# A nanobody against a deazaflavin-dependent oxidoreductase, mutation by mutation

The target is a bacterial deazaflavin-dependent oxidoreductase of the nitroreductase family: MAAWDDEVIEEFRAGEGRVGGPFAGYDLLLLTTIGAKSGLPHTKPVMYRRDGDRLVIVASNAGAPRNPAWFHNLRAHPAVTVQVGVELFEADAEVIEPGPERDRLHAAMVAILPALAEYEHTAGRAVPVVALTRRPVGDAG

The starting binder is a 115-residue nanobody: QVQLVESGGGLVQAGGSLRLSCAASGFSITYHNSAWYRQAPGKEREWVAAIIAEPLEIKYADSVKGRFTISRDNAKNTVYLQMNSLKPEDTAVYYCYVNAEGSYWGQGTQVTVSA

Predicted starting complex, target first:
Amino acid sequence: MAAWDDEVIEEFRAGEGRVGGPFAGYDLLLLTTIGAKSGLPHTKPVMYRRDGDRLVIVASNAGAPRNPAWFHNLRAHPAVTVQVGVELFEADAEVIEPGPERDRLHAAMVAILPALAEYEHTAGRAVPVVALTRRPVGDAG
Amino acid sequence: QVQLVESGGGLVQAGGSLRLSCAASGFSITYHNSAWYRQAPGKEREWVAAIIAEPLEIKYADSVKGRFTISRDNAKNTVYLQMNSLKPEDTAVYYCYVNAEGSYWGQGTQVTVSA
Repeated sequence: MAAWDDEVIEEFRAGEGRVGGPFAGYDLLLLTTIGAKSGLPHTKPVMYRRDGDRLVIVASNAGAPRNPAWFHNLRAHPAVTVQVGVELFEADAEVIEPGPERDRLHAAMVAILPALAEYEHTAGRAVPVVALTRRPVGDAG
Repeated sequence: QVQLVESGGGLVQAGGSLRLSCAASGFSITYHNSAWYRQAPGKEREWVAAIIAEPLEIKYADSVKGRFTISRDNAKNTVYLQMNSLKPEDTAVYYCYVNAEGSYWGQGTQVTVSA
């Protein structure tokens, strides 16, 4: 029996980044990280916002007390693969340090995830804000 | 270990009601997406209703809006599907699904709606 995430990923790829069912209407990207323990690729659909040329995601994990696996993976291996719509590209993940930029991005994410405003209190942990910056197309040099 | 135990299926006449239950053990449903799917004979499995953990929202397939209600009781670690105004086309095996540390499915419970 196919996993929910696998079905969403297949639909995302077949539908040029559009999905139906319970996720209809959400802006999703596919984030592929390298497993911190396994070394194998793991792909998850994640809600995001654009911020200039960057894509912003949060490690909210629905308010759970632990960070999601993809956060641990990208801390260990910050070079990730991202798909938005039909575009598949390499990106560098940056965990945004505490300060005004982090606060601005957090507030932007609260606009689409209102419960995020309470998660640091209810989860008993900081909720990381991550920016994904597309690597330029060019030679490997 | 994670288990999902479904109950509440059966035979009912059109216009009737049933309540399906899905008791989860081995994890808390509070932080995870939960859903009911169904599969009619000769058809692909289709999504029916979902509780999205983040953002916290409840979603329904168009075919069941207004007739079905998904809910959960976090204290009992149980997801429910209240099915009202049942139609013969609702006849299917209904599956509970939770996306937790992996994808977990119940064994399915038969719902049969007679004319």

Numbering is sequential along each chain. All structures and binding outcomes here are computed, not measured.

The site includes an aromatic side chain, target W4, which meets binder N33, A35 and Y97. The binder's CDR2 reaches from target P22 and Y26 across to the largely nonpolar M47, L113 and Y119, while CDR1 rests on the target's G63–P65 loop. Each variant is compared with the baseline, the best design so far.

## A53V and N99R

Following these mutations, predicted binding is reduced. Binder A53 only grazes target A62 and Y119, while N99 hydrogen-bonds to target D5. Arginine might seem a natural partner for aspartate, but the variant has no reliable pose, and neither mutation can be blamed alone.

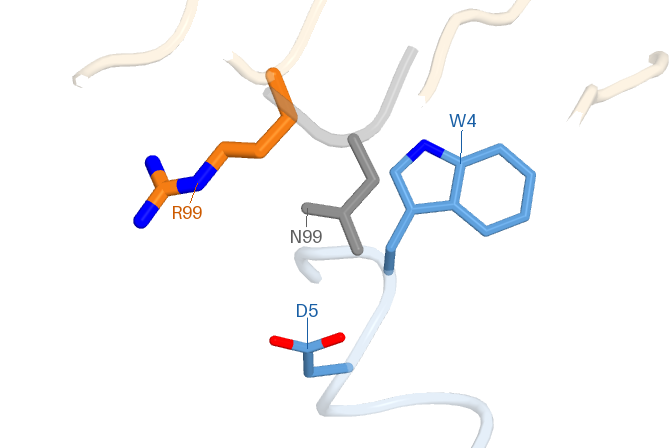
N99R beside target W4 and D5, with the old side chain gray, the new one orange and target residues blue. The close-ups each come from a single predicted structure, whose polar contacts are dashed; the discussion ignores those that don't recur across predictions.

## S34Y

S34Y is predicted to underperform the baseline. The serine just brushes target W4, and the tyrosine variant cannot be placed confidently. The large ring may lack room, though the contacts do not establish this.

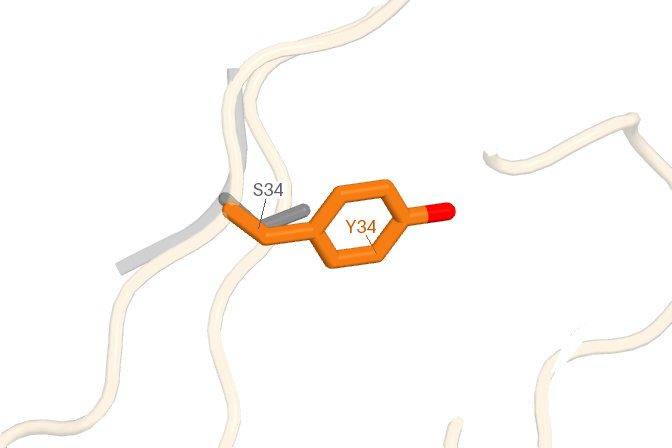
S34Y, with no target residue close enough to draw.

## K59W

The K59W variant probably binds worse, as modelled. Lysine lies against target P22 and hydrogen-bonds to the backbone of P22 and A24. A rigid indole presumably cannot reproduce that flexible reach, and the new pose is uncertain.

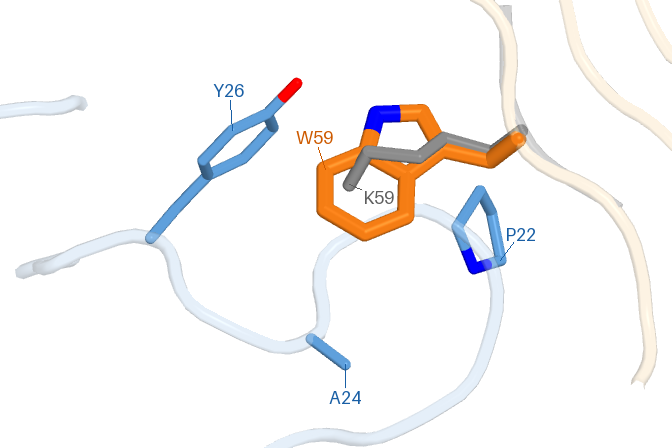
K59W laid onto the earlier pose, with target P22, A24 and Y26.

## S34G, A53T and E57Q

With these mutations, computed binding falls. Binder S34 and A53 hardly meet the target, whereas E57 packs against and hydrogen-bonds to target Y26. Neutral glutamine could weaken that bond, but without a dependable pose the cause stays open.

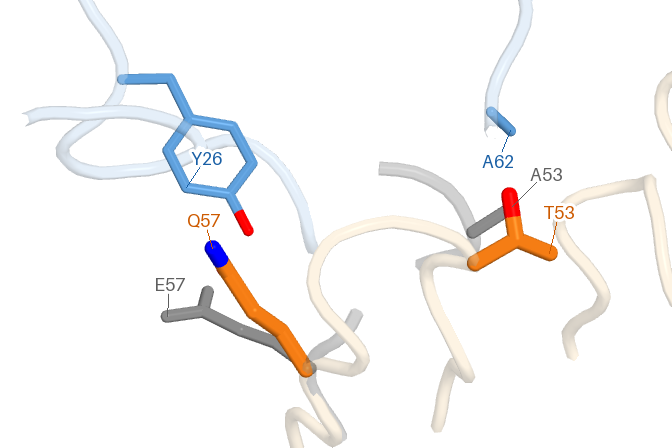
E57Q and A53T laid onto the earlier pose, with target Y26 and A62.

## Y97F

Y97F outperforms the baseline in prediction and is carried forward. Removing the hydroxyl costs a hydrogen bond to the backbone of target W4, yet the ring still packs against W4. The nonpolar contact seems to matter more, perhaps because burying a hydroxyl means stripping away its water.

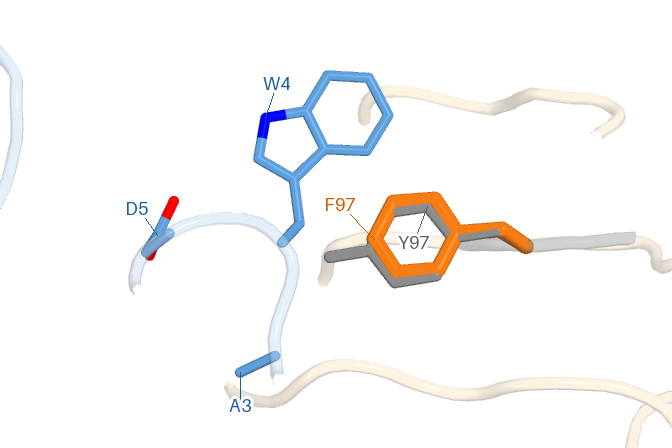
Y97F with target A3, W4 and D5.

## Y31F, E54L and P55V

This variant is expected to bind worse, and its placement is unresolved. In the baseline, binder Y31 covers target A62–P65, and P55 meets target Y26, M47 and L113. Binder E54 hydrogen-bonds to target S60, Y119 and the A62 backbone. A leucine side chain cannot make those bonds, but its effect is not isolated here.

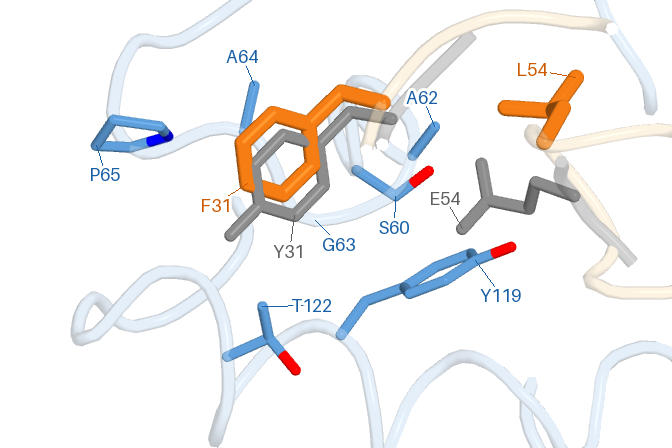
E54L and Y31F with target S60, A62–P65, Y119 and T122.

## H32Y, E54L and P55V

Following these mutations, predicted binding is greatly enhanced, and all three join the baseline. Binder H32 has no consistent contact, whereas Y32 lies on target G63 and A64. L54 gives up the glutamate's hydrogen bonds, packs against target L113, A115 and Y119, and bonds backbone to backbone with A115. V55 keeps target Y26 and M47 but loses L113. Meanwhile, binder Y31 shifts from target A64 and P65 to Y119 and T122.

Leucine plausibly suits this hydrophobic patch. However, the previous variant also carries E54L and P55V, so any benefit from them appears to depend on the residues at binder positions 31 and 32.

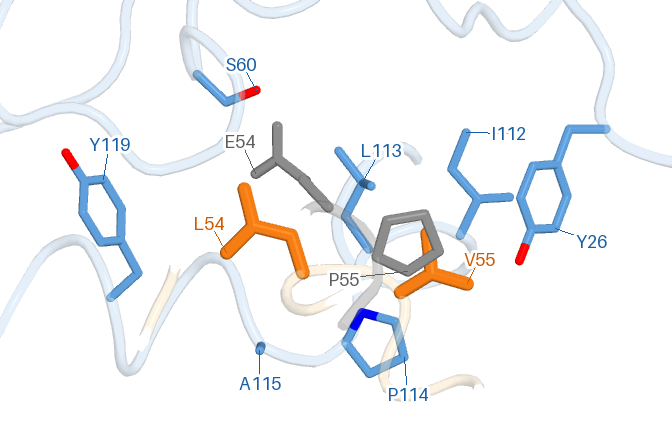
E54L and P55V with target Y26, S60, I112–A115 and Y119.

## Y31F

Y31F roughly matches the baseline in predicted binding and is not kept. Phenylalanine loses the contact with target G63 and the hydrogen bonds to E118 and T122, but still rests on E118, Y119 and T122. The hydroxyl therefore looks dispensable.

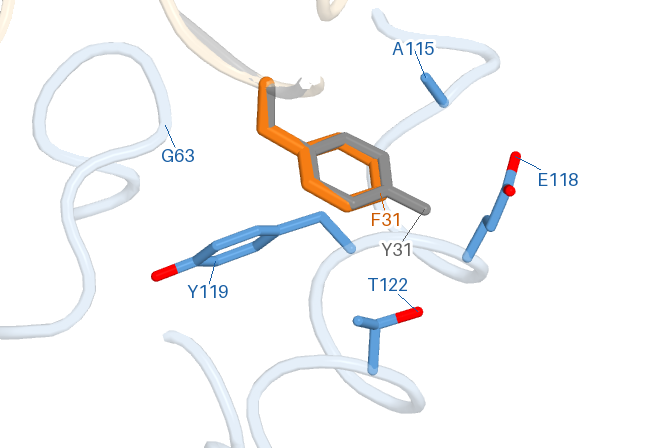
Y31F with target G63, A115, E118, Y119 and T122.

## N33R, L56I and S103F

This variant probably binds far worse, by the prediction, and yields no trustworthy pose. Binder N33 sits against target W4, L56 covers target P114 and A115, and S103 skims target A3 and W4. Crowding around W4 or a poor fit of isoleucine's branch could be responsible.

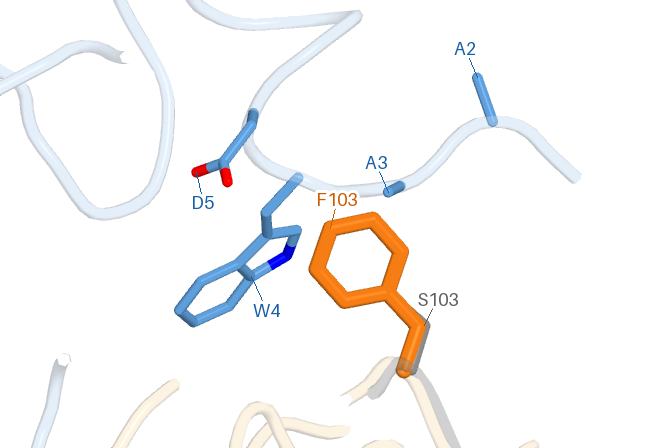
S103F laid onto the earlier pose, with target A2, A3, W4 and D5.

## I52L and L56F

After these mutations, modelled binding drops sharply. Binder I52 contacts target P22 and Y26, and L56 contacts target P114 and A115; their replacements cannot be located with confidence. Both mutations preserve hydrophobicity, which suggests that shape matters at one position or both.

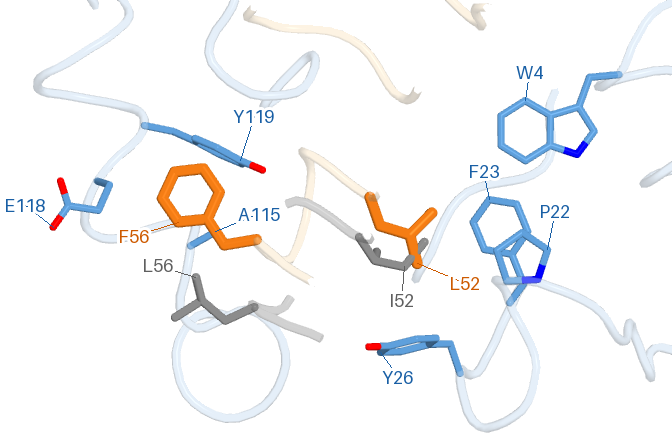
L56F and I52L with nearby target residues, including P22, Y26 and A115.

## Y31V, V55F and E101S

This set is predicted to fall far below the baseline, with no settled pose. It removes the ring lying on target E118, Y119 and T122, adds bulk against target Y26 and M47, and takes away binder E101's salt bridge to target R66. Any of these could contribute.

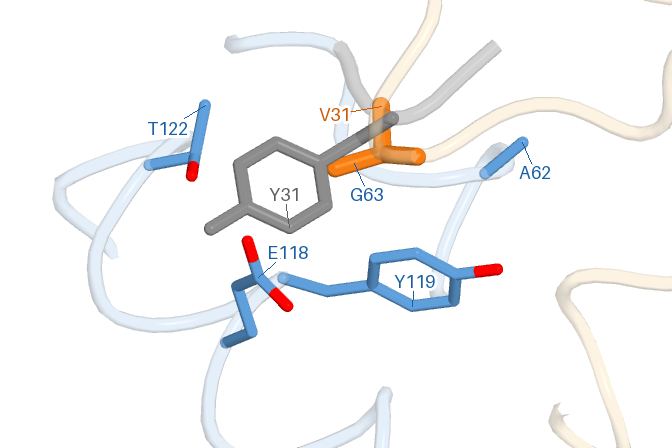
Y31V with target A62, G63, E118, Y119 and T122.

## N33R and N99Y

The variant is expected to bind much worse. Both binder asparagines pack against target W4 in the baseline, and the larger replacements leave the pose undetermined. Both variants containing N33R fare badly, hinting at limited room, although neither tests it alone.

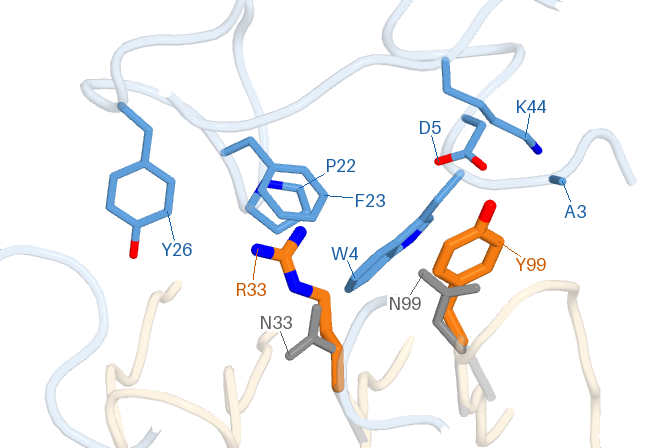
N33R and N99Y laid onto the earlier pose, with target residues including W4, D5 and F23.

## Y31F and I58E

Following this pair, predicted binding is enhanced, and both mutations are carried forward. F31 again lies on target E118, Y119 and T122 without the tyrosine's hydrogen bonds, and binder A50 gains contact with target P22. Since Y31F alone changes little, I58E probably contributes. Neither I58 nor E58 touches the target consistently, so the contacts leave the gain largely unexplained.

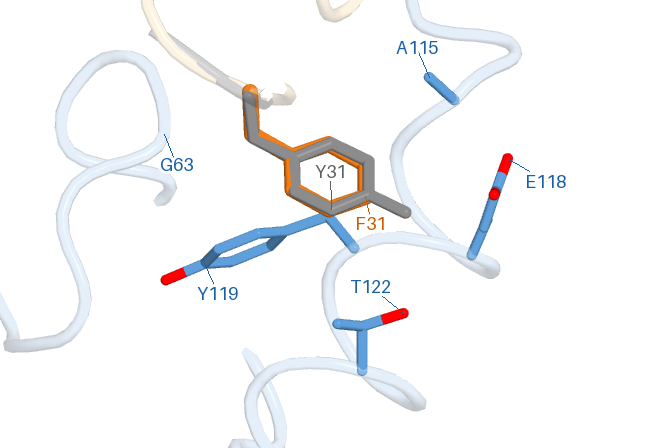
Y31F beside target G63, A115, E118, Y119 and T122.

## N33H, L54A and V55D

In prediction, this set badly underperforms the baseline and gives no credible pose. Histidine alters a contact with target W4, alanine removes most of the side chain meeting target L113, A115 and Y119, and aspartate brings charge to target Y26 and M47. Lost hydrophobic packing is a reasonable, unproven explanation.

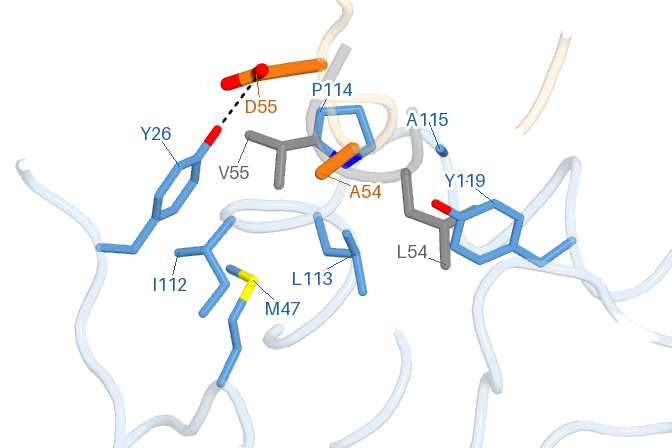
L54A and V55D with target Y26, M47, I112–A115 and Y119.

## F31Y and N99D

This variant probably binds far worse, as computed. Binder D99 keeps the asparagine's contact with target W4 but puts a negative charge near target D5. Y31 sits on target G63–P65, away from the helix that F31 touches, and binder L54 trades target L113 for M47. Repulsion is a plausible cause, since tyrosine at 31 is tolerated in earlier designs, but the two effects are not separated.

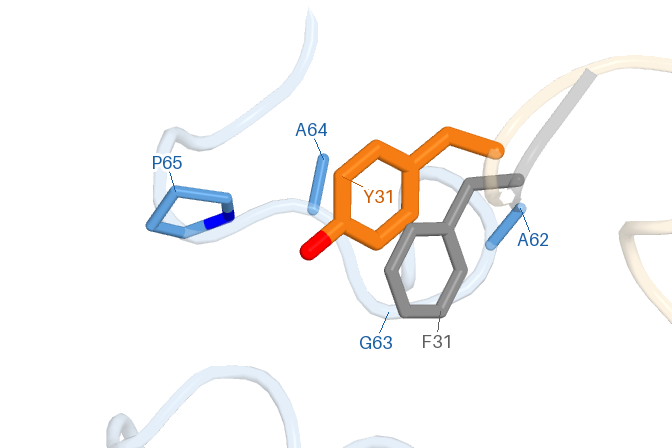
F31Y with target A62–P65, the old binder laid onto the new pose.

## The final design and what this target wants

The best design carries Y31F, H32Y, E54L, P55V, I58E and Y97F: QVQLVESGGGLVQAGGSLRLSCAASGFSITFYNSAWYRQAPGKEREWVAAIIALVLEEKYADSVKGRFTISRDNAKNTVYLQMNSLKPEDTAVYYCFVNAEGSYWGQGTQVTVSA

It has a confidently modelled interface and is predicted to bind far better than the start.

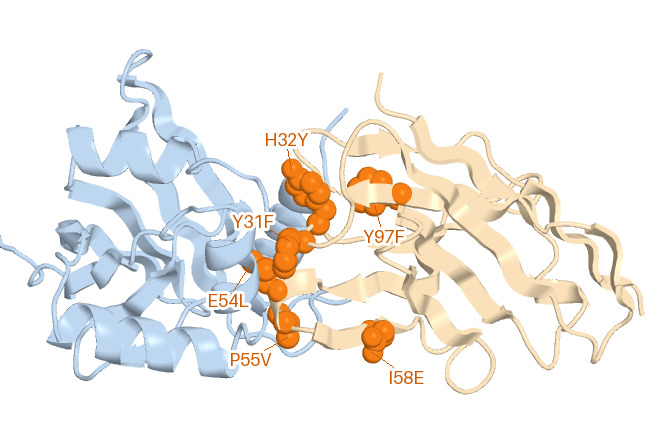
The final complex, with the target pale blue, the binder pale orange and side chains that differ from the start as orange spheres.

The predictions favor a hydrophobic CDR2, with binder I52, L54, V55 and L56 covering the target from P22 and Y26 to L113–A115 and Y119. They also favor aromatic rings in CDR1: F31 on the target's E118–T122 helix and Y32 on its G63–A64 loop. Around target W4, they favor binder F97 alongside the compact, neutral N33, A35 and N99.

Polar contacts complete the interface: binder E57 with target Y26, K59 with target Y26 and A24, and E101 with target R66. Binder E58 appears to help indirectly.

Largely on the evidence of combined mutations, the predictions argue against extra bulk around target W4, negative charge beside target D5, and shrinking, reshaping or charging the final CDR2's hydrophobic side chains.